# Minibinder mutations against an Asgard CENP-V/GFA domain-containing protein

Target, a CENP-V/GFA domain-containing protein from the Asgard group: MVDITINYLDCCDKPSLYTVKVIYESNHDLESLRICRNCGAYWFYRFHEYVSFYGDDDITVWYSPLTKDEAERIENAEDRPELSFLKNRESFMEDSQGVKKVKGQPDFPWS

Starting design, an 80-residue helical minibinder: QLSREEFEQFLRRFKEQFLQLLREKPKKARDFLKSLSRSEAKFLIRALANEVSRERAYFRFQKSPSFFRKLKRFYLKVLQ

Structure prediction before any mutation:
């Protein structure tokens, strides 16, 4: 199971996120704009649960760092914002095997 | 597998964030409670009301990994 700690985020010494806006939600997915309450860095957060024969250990989460301008664009969007600018963004990915840096968010439909 | 200390820290964070969700988005909090079994929901409600000791909570979740997984999933998806 994915760990509840986010100490691996590199925005500050004690990352602690707060959800600013939920962008999209379904049974197996969540996308949200989050802000670190300790340093003010913005993150695009994605949660995905892969359907598996073997249980709930198929959760994956991603944290993509955002600039302030990008966060404002997401926050001010009326619907789900266009996110293709994140396609190559170095991001943190955590699954049951651990944390690694990835380019973008695999399996994400970039619009 | 969490140590007892990690488990107690998780439960404290979960309770704090769930109570905030209950105030801000009560339908979402209630929908989660409805997704639990009757015994799981009763236990969580009692825990949120501080009617369950940390020791009892630890043993309850140790004996029911599926219940604990439901809490961690909701935390990761919604509460964090």
């Amino acid at each position: 199971m994915v760990d509840i700690t986010i100490n691996y985020l590199d925005c500050c010494d004690k990352p602690s996120l707060y959800t600013v806006k939920v962008i999209y939600e379904s049974n197996h997915d969540l996308e949200s704009l989050r802000i670190c309450r300790n340093c003010g860095a913005y993150w695009f957060y994605r949660f995905h649960e892969y359907v598996s024969f073997y249980g709930d250990d198929d959760i994956t989460v991603w944290y993509s760092p955002l600039t302030k301008d990008e966060a404002e664009r997401i926050e001010n969007a009326e619907d789900r914002p266009e996110l293709s600018f994140l396609k190559n963004r170095e991001s943190f990915m955590e699954d049951s095997q651990g944390v690694k840096k990835v380019k973008g968010q695999p399996d994400f439909p970039w619009s | 597998q969490l140590s007892r200390e990690e488990f107690e820290q998780f439960l404290r964070r979960f309770k704090e964030q769930f109570l905030q969700l209950l105030r801000e988005k009560p339908k979402k909090a209630r929908d989660f409670l409805k997704s639990l079994s009757r015994s799981e929901a009763k236990f969580l409600i009692r825990a949120l009301a501080n009617e369950v000791s940390r020791e009892r909570a630890y043993f309850r979740f140790q004996k029911s990994p599926s219940f604990f997984r439901k809490l961690k999933r909701f935390y990761l998806k919604v509460l964090q």

The site combined hydrophobic target residues (Met1, Val2, Ile4, Phe47, Ile59) with acidic ones (Glu25, Glu49, Asp56), and the binder met it mainly through helix 5. All structures and outcomes here were predicted by computation, and none was measured. Each mutant was built on and compared with the reference, the best design up to that point. Mutations always refer to the binder.

## K77L

Binder Lys77, in helix 5, hydrogen-bonded to the backbone of target Ser26 and Asn27 and lay against Phe47. I'd call K77L a heavy loser for predicted binding. The mutant could not be placed reliably, perhaps because leucine kept a greasy chain but lacked the amine for those bonds.

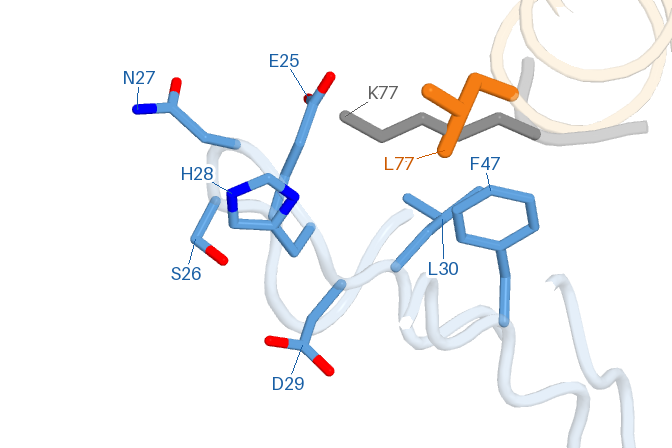
K77L near target Ser26, Asn27 and Phe47, with the old side chain gray, the new one orange and target residues blue. Throughout, dashed lines are the polar contacts of just the one model drawn; a bond that most other predictions lack is treated as absent in the text.

## S39E

Binder Ser39, in helix 3, had no lasting target contact. With S39E, the modelled complex stayed about as strong, and the mutation was not kept. Glutamate found no partner either, which probably explained the indifference.

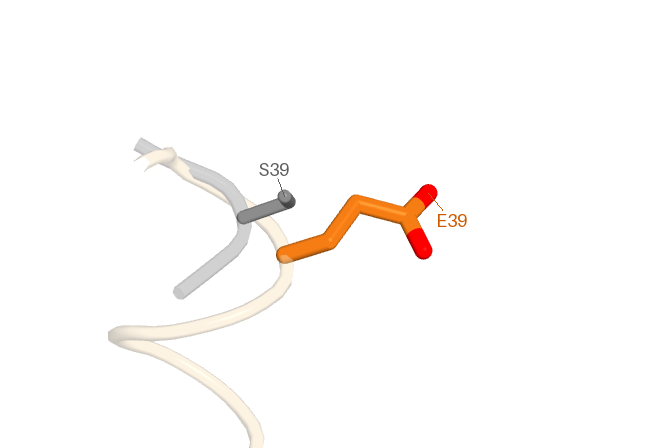
S39E, with no target residue near enough to draw.

## R13M, R69S and L76E

Binder Arg13, in helix 1, had no steady partner. In helix 5, Arg69 touched target Met1 and paired with Asp56, while Leu76 nestled against target Val2, Ile4 and Phe47, its backbone bonding to Tyr45. Our calculations indicated that the trio strongly disfavored complex formation. No dependable pose emerged. A carboxylate in a hydrophobic patch was a plausible cause, though not an isolated one.

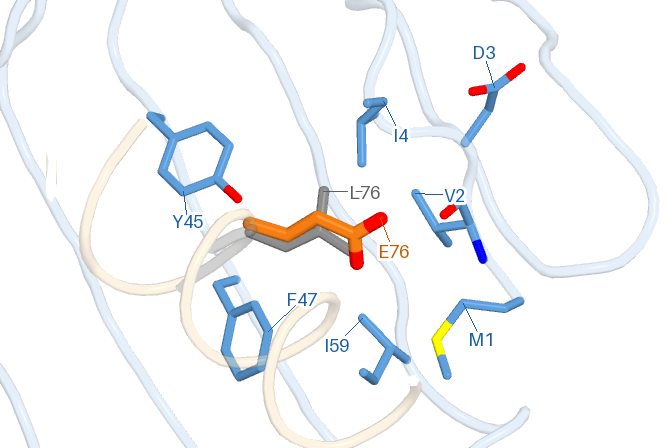
L76E overlaid on the reference pose, near target Val2, Ile4 and Phe47.

## K25Y, K72M and K77R

Binder Lys25 sat unengaged in a loop, helix 5's Lys72 rested on target Met1 and Ile4, and binder Lys77 held the target backbone. This mutant was a far weaker predicted hit than the reference. Its placement was uncertain, so keeping the charge at position 77 was apparently not enough in this combination.

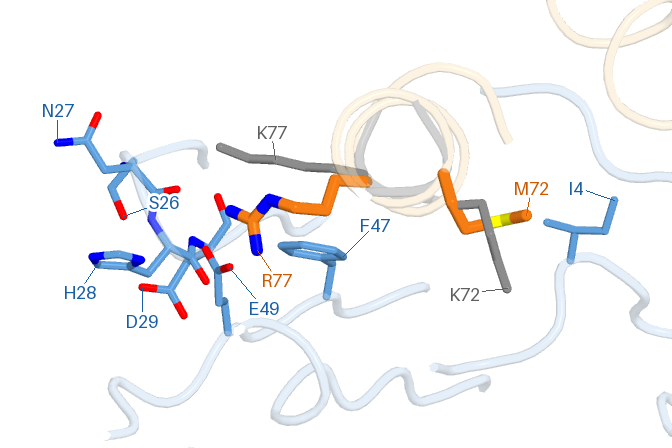
K77R and K72M overlaid on the reference pose, near target Ile4, Asn27 and Phe47.

## K28V

Binder Lys28, in helix 2, formed a salt bridge with target Glu25. I'd rate K28V a loser for computed binding by a wide margin. No clear binding mode remained, suggesting that the starting arrangement relied on this charge pair.

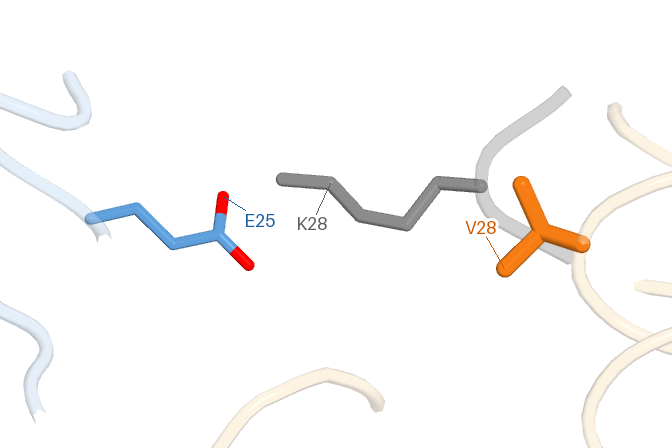
K28V beside target Glu25.

## Q20Y, K72F and K77N

Binder Gln20, in helix 1, grazed target Tyr18, while the two lysines met the target's N-terminus and Ser26–Asn27 backbone. Owing to these mutations, the predicted complex weakened greatly. It had no settled geometry. Asparagine may have been too short to replace lysine, but either new ring could also have interfered.

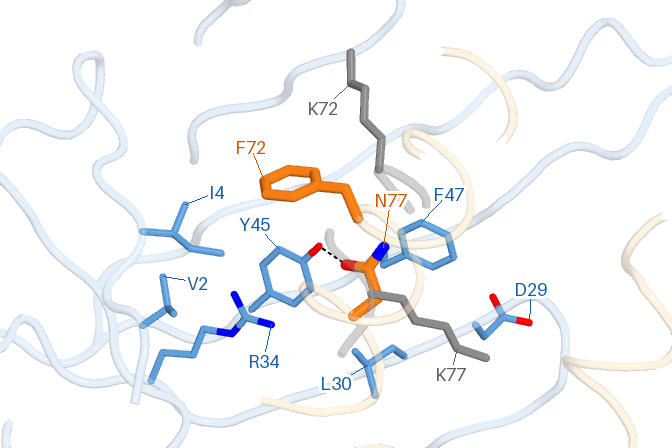
K77N and K72F with target Val2, Ile4, Leu30 and Phe47.

## R69K, Y75E and L76F

In binder helix 5, Arg69 paired with target Asp56, Tyr75 brushed target Ile4, and Leu76 occupied the hydrophobic patch. Our calculations showed this set strongly disfavoring association. Without a trustworthy pose, the contacts could not reveal which mutation was responsible.

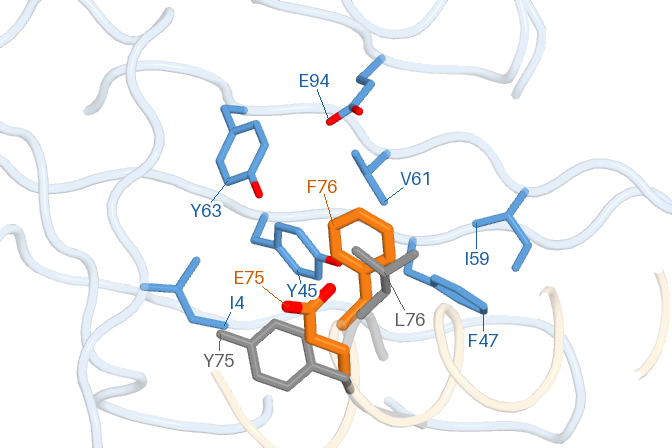
L76F and Y75E with target Ile4, Phe47, Ile59 and Val61.

## R13Q, K25L and Q80Y

Binder Arg13 and Lys25 lacked steady partners, while terminal Gln80 bonded through its backbone to target Thr19 and Arg34. The mutant was predicted to be a weaker hit than the reference. Its position was unresolved. Tyrosine may have crowded the terminus, although that mutation was not tested alone.

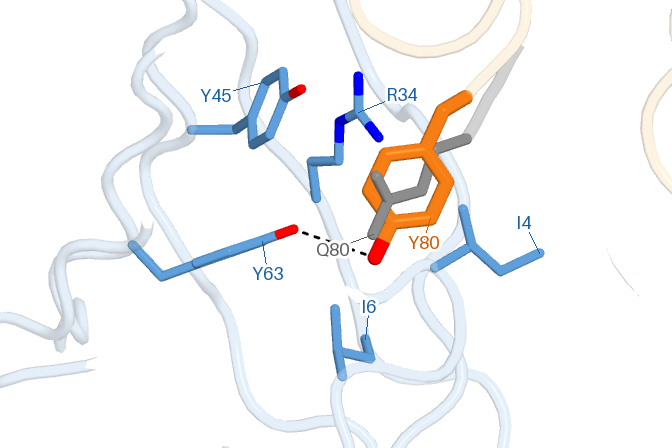
Q80Y with target Arg34, Tyr45 and Tyr63.

## K72P

Binder Lys72 lay across target Met1 and Ile4. I'd call K72P a major loser for expected binding. No convincing complex resulted. Proline lacks a backbone amide hydrogen and may have distorted helix 5, besides removing lysine's reach and charge.

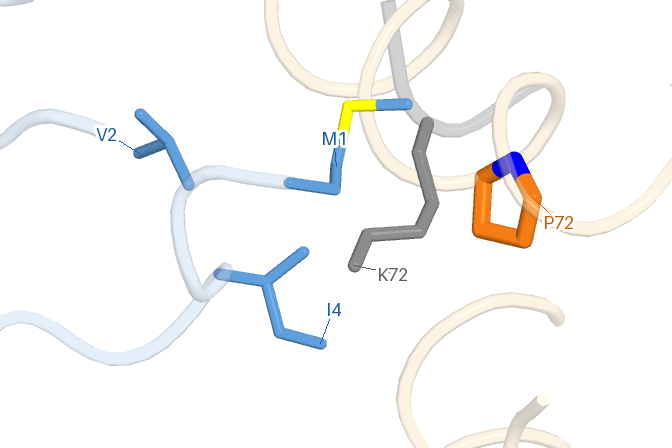
K72P overlaid on the reference pose, near target Met1, Val2 and Ile4.

## R73E

Binder Arg73, in helix 5, formed a salt bridge with target Glu49, touched Ile59 and bonded to the Asn27 backbone. Owing to R73E, the modelled complex weakened sharply. The binder lost its defined position, probably because the reversed charge repelled target Glu49.

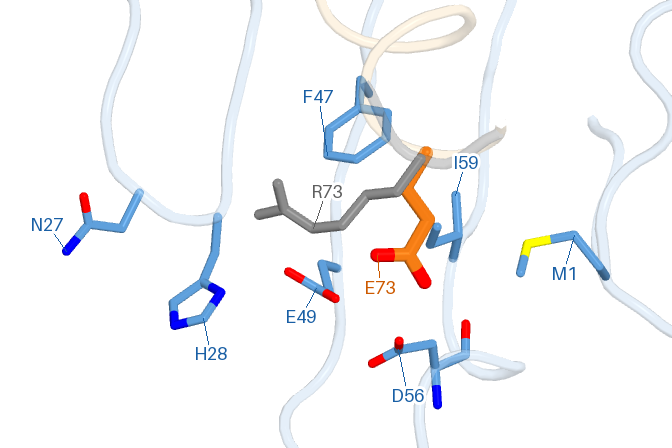
R73E overlaid on the reference pose, near target Asn27, Glu49 and Ile59.

## K72I

Binder Lys72's partners, target Met1 and Ile4, were both hydrophobic. Our calculations indicated that K72I strongly disfavored complex formation. The pose was unreliable. Isoleucine's branched shape may have fitted poorly, or the positive charge may have mattered near this acidic site.

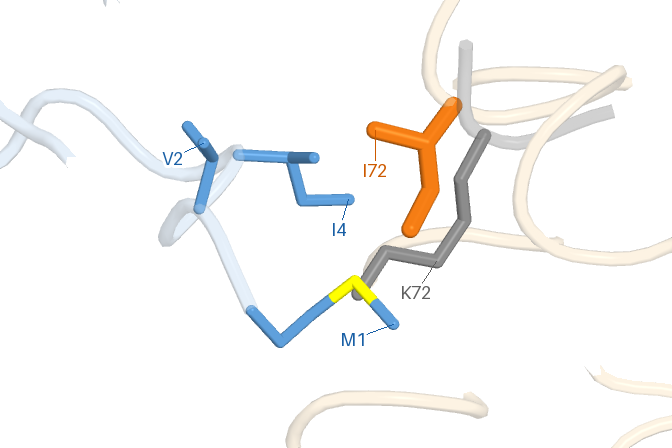
K72I with target Met1, Val2 and Ile4.

## Q17D, R69Y and K77I

Binder Gln17, in helix 1, skimmed target Arg37, while binder Arg69 and Lys77 held target Asp56 and the Ser26–Asn27 backbone, respectively. This was a much weaker computed hit than the reference. It could not be positioned with confidence, plausibly because two polar anchors went at once.

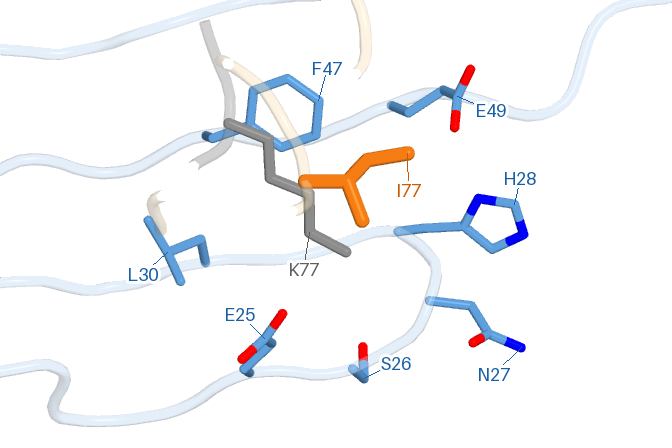
K77I overlaid on the reference pose, near target Ser26, Asn27 and Phe47.

## R13I, R69W and Q80E

Binder Arg13 was unpaired, Arg69 met target Met1 and Asp56, and the binder's Gln80 backbone engaged target Thr19 and Arg34. I'd count this set a severe loser for predicted binding. No firm pose appeared. Removing two positive charges and adding a negative one probably suited the acidic surface badly.

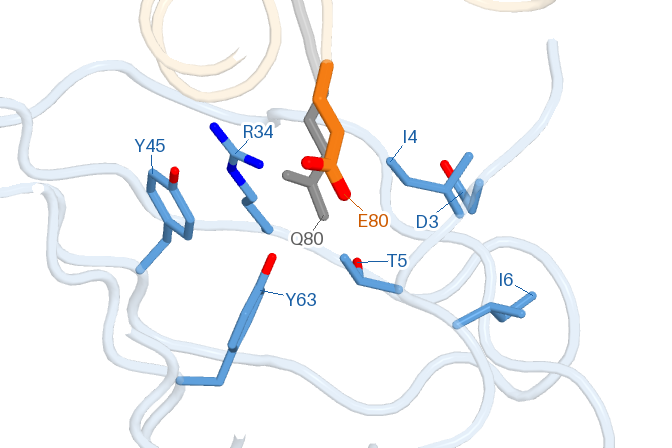
Q80E with target Ile4, Arg34 and Tyr63.

## K28F

This mutation put a ring in place of binder Lys28, the partner of target Glu25. With K28F, the computed complex weakened. Its geometry was doubtful, and phenylalanine, like valine, presumably could not make up for the salt bridge.

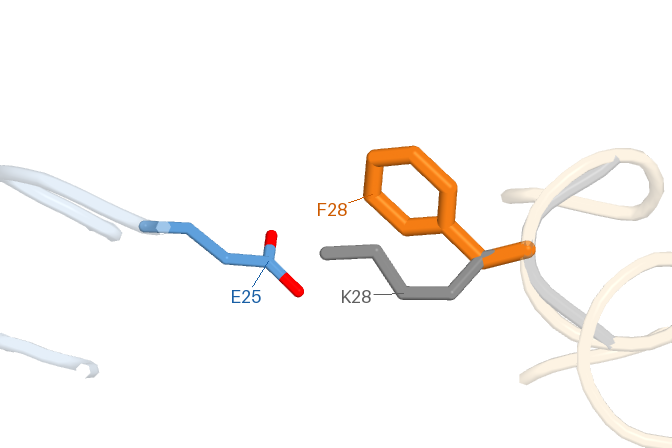
K28F overlaid on the reference pose, beside target Glu25.

## F10I, L76N and Q80N

Binder Phe10, in helix 1, and Leu76 both leaned on target Ile4, while binder Gln80 tethered the terminus. By our calculations, the combination strongly disfavored binding. The binder had no well-defined seat. Polar asparagine at 76 likely matched the hydrophobic patch poorly, though the other mutations may have contributed.

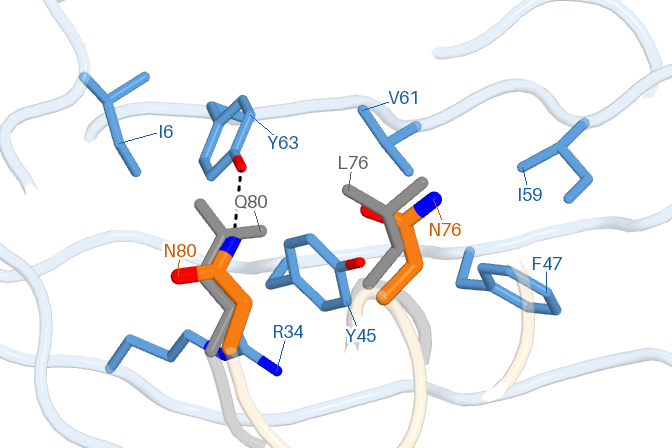
L76N and Q80N with target Arg34, Tyr45, Phe47 and Tyr63.

## L11Y, Q17A and L76F

In binder helix 1, Leu11 had no regular target contact and Gln17 only just reached target Arg37. Binder Leu76 covered target Val2, Ile4 and Phe47. This mutant was a far stronger predicted hit and became the reference.

The pose shifted. Binder Phe76 kept the backbone bond to target Tyr45 and packed against Phe47, Ile59, Val61 and Glu94. Binder Ala17 settled on target Ile4, while binder Tyr11 stayed unengaged. Helix 1 gained further contacts, with its Glu6 on target Ser96, its Gln20 on target Val2 and its Arg13 in a salt bridge with target Glu94. Binder Phe10, Lys28 and Arg69 let go of target Ile4, Glu25 and Met1, respectively.

The larger ring may have filled the hydrophobic surface while the small alanine let helix 1 approach. No single mutation could take the credit, and L76F had fared badly alongside R69K and Y75E.

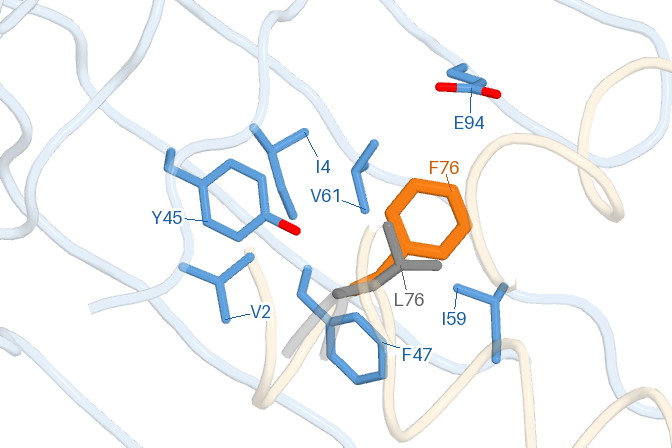
L76F with target Tyr45, Phe47, Ile59, Val61 and Glu94.

## Q9R

In the new reference, binder Gln9 in helix 1 made only glancing contact with target Gly98. I'd call Q9R a winner for predicted binding, and it was carried forward. Arginine lay against target Gly98 and hydrogen-bonded to the Ser96 backbone, its extra length probably bringing that loop within reach.

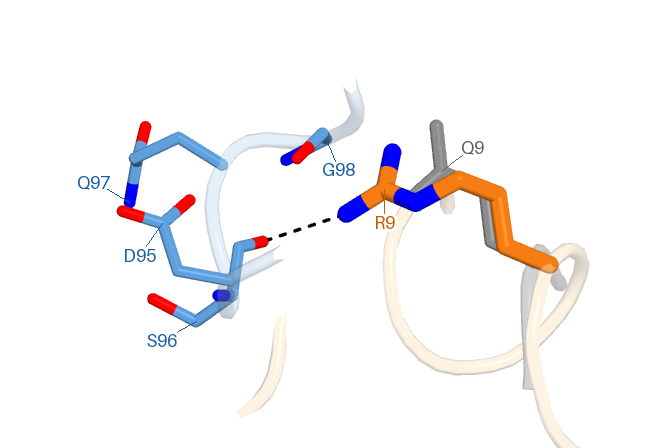
Q9R with target Asp95, Ser96, Gln97 and Gly98.

## K72Y

In the shifted pose, binder Lys72 formed a salt bridge with target Asp58. Owing to K72Y, the predicted complex became much weaker. Tyrosine rested on target Ile59, which binder Phe76 no longer touched. The new packing apparently could not repay the lost charge pair and the disturbance to its neighbor.

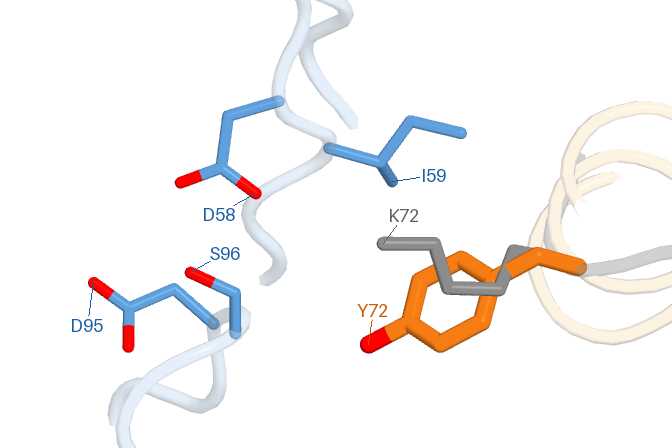
K72Y with target Asp58 and Ile59.

## K28Y, Y75N and Q80K

Binder Lys28 was now unpaired, and Tyr75 rested on target Ile4. Binder Gln80 hydrogen-bonded to target Tyr63 and, through its backbone, to Arg34. Our calculations indicated that these mutations strongly disfavored complex formation, so the reference stood. No credible pose was found, possibly reflecting lost aromatic packing and a disrupted terminal bond.

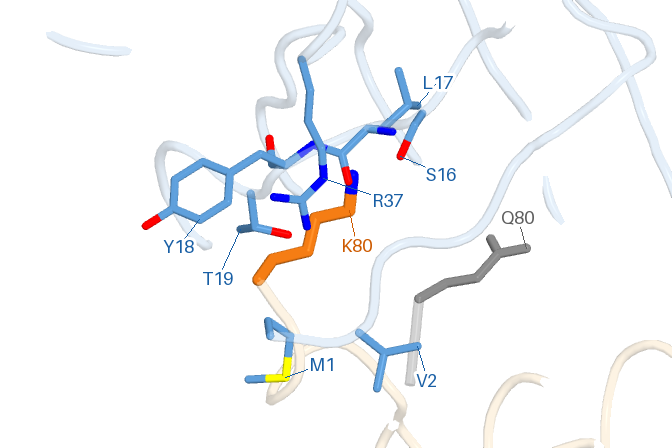
Q80K overlaid on the reference pose, near target Tyr18, Thr19 and Arg37.

## The design with Q9R, L11Y, Q17A and L76F

The best design overall: QLSREEFERFYRRFKEAFLQLLREKPKKARDFLKSLSRSEAKFLIRALANEVSRERAYFRFQKSPSFFRKLKRFYFKVLQ

It was predicted to bind far better than the starting design, with a confidently modelled interface.

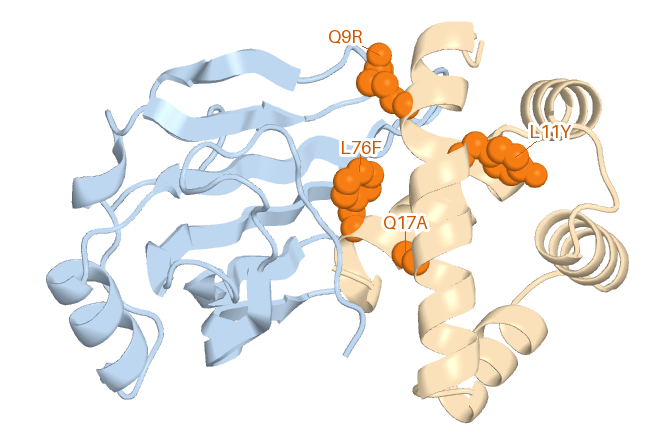
The final complex, with the target pale blue, the binder pale orange and side chains that differ from the start as orange spheres.

## What this target wanted from a binder

The predictions favored a hydrophobic center flanked by long, positive side chains. On binder helix 5, aromatic Phe76 covered target Phe47, Ile59 and Val61, and binder Tyr75 met target Ile4. Around them, binder Arg69 paired with target Glu49 and Asp57, and binder Lys72, Arg73 and Lys77 paired with target Asp58, Glu49 and Glu25, respectively. Binder Lys77 also bonded to the target's Ser26–Asn27 backbone, and polar Gln80 secured the binder's end.

Helix 1 supplied a second face in the favored design. Its small Ala17 sat on target Ile4, its Gln20 and Leu21 met target Val2, and its Arg9 and Arg13 reached target Ser96 and Glu94. Only Q9R was shown to help alone, so L11Y, Q17A and L76F were supported as a set.

The predictions argued against uncharged replacements at binder positions 72 and 77, charge reversal at 73 and proline in helix 5. Polar residues at 76 and replacements at 69, 75 and 80 also fared poorly, though only combinations were tested. Binder Lys28 appeared important in the starting pose but had no steady partner after the shift.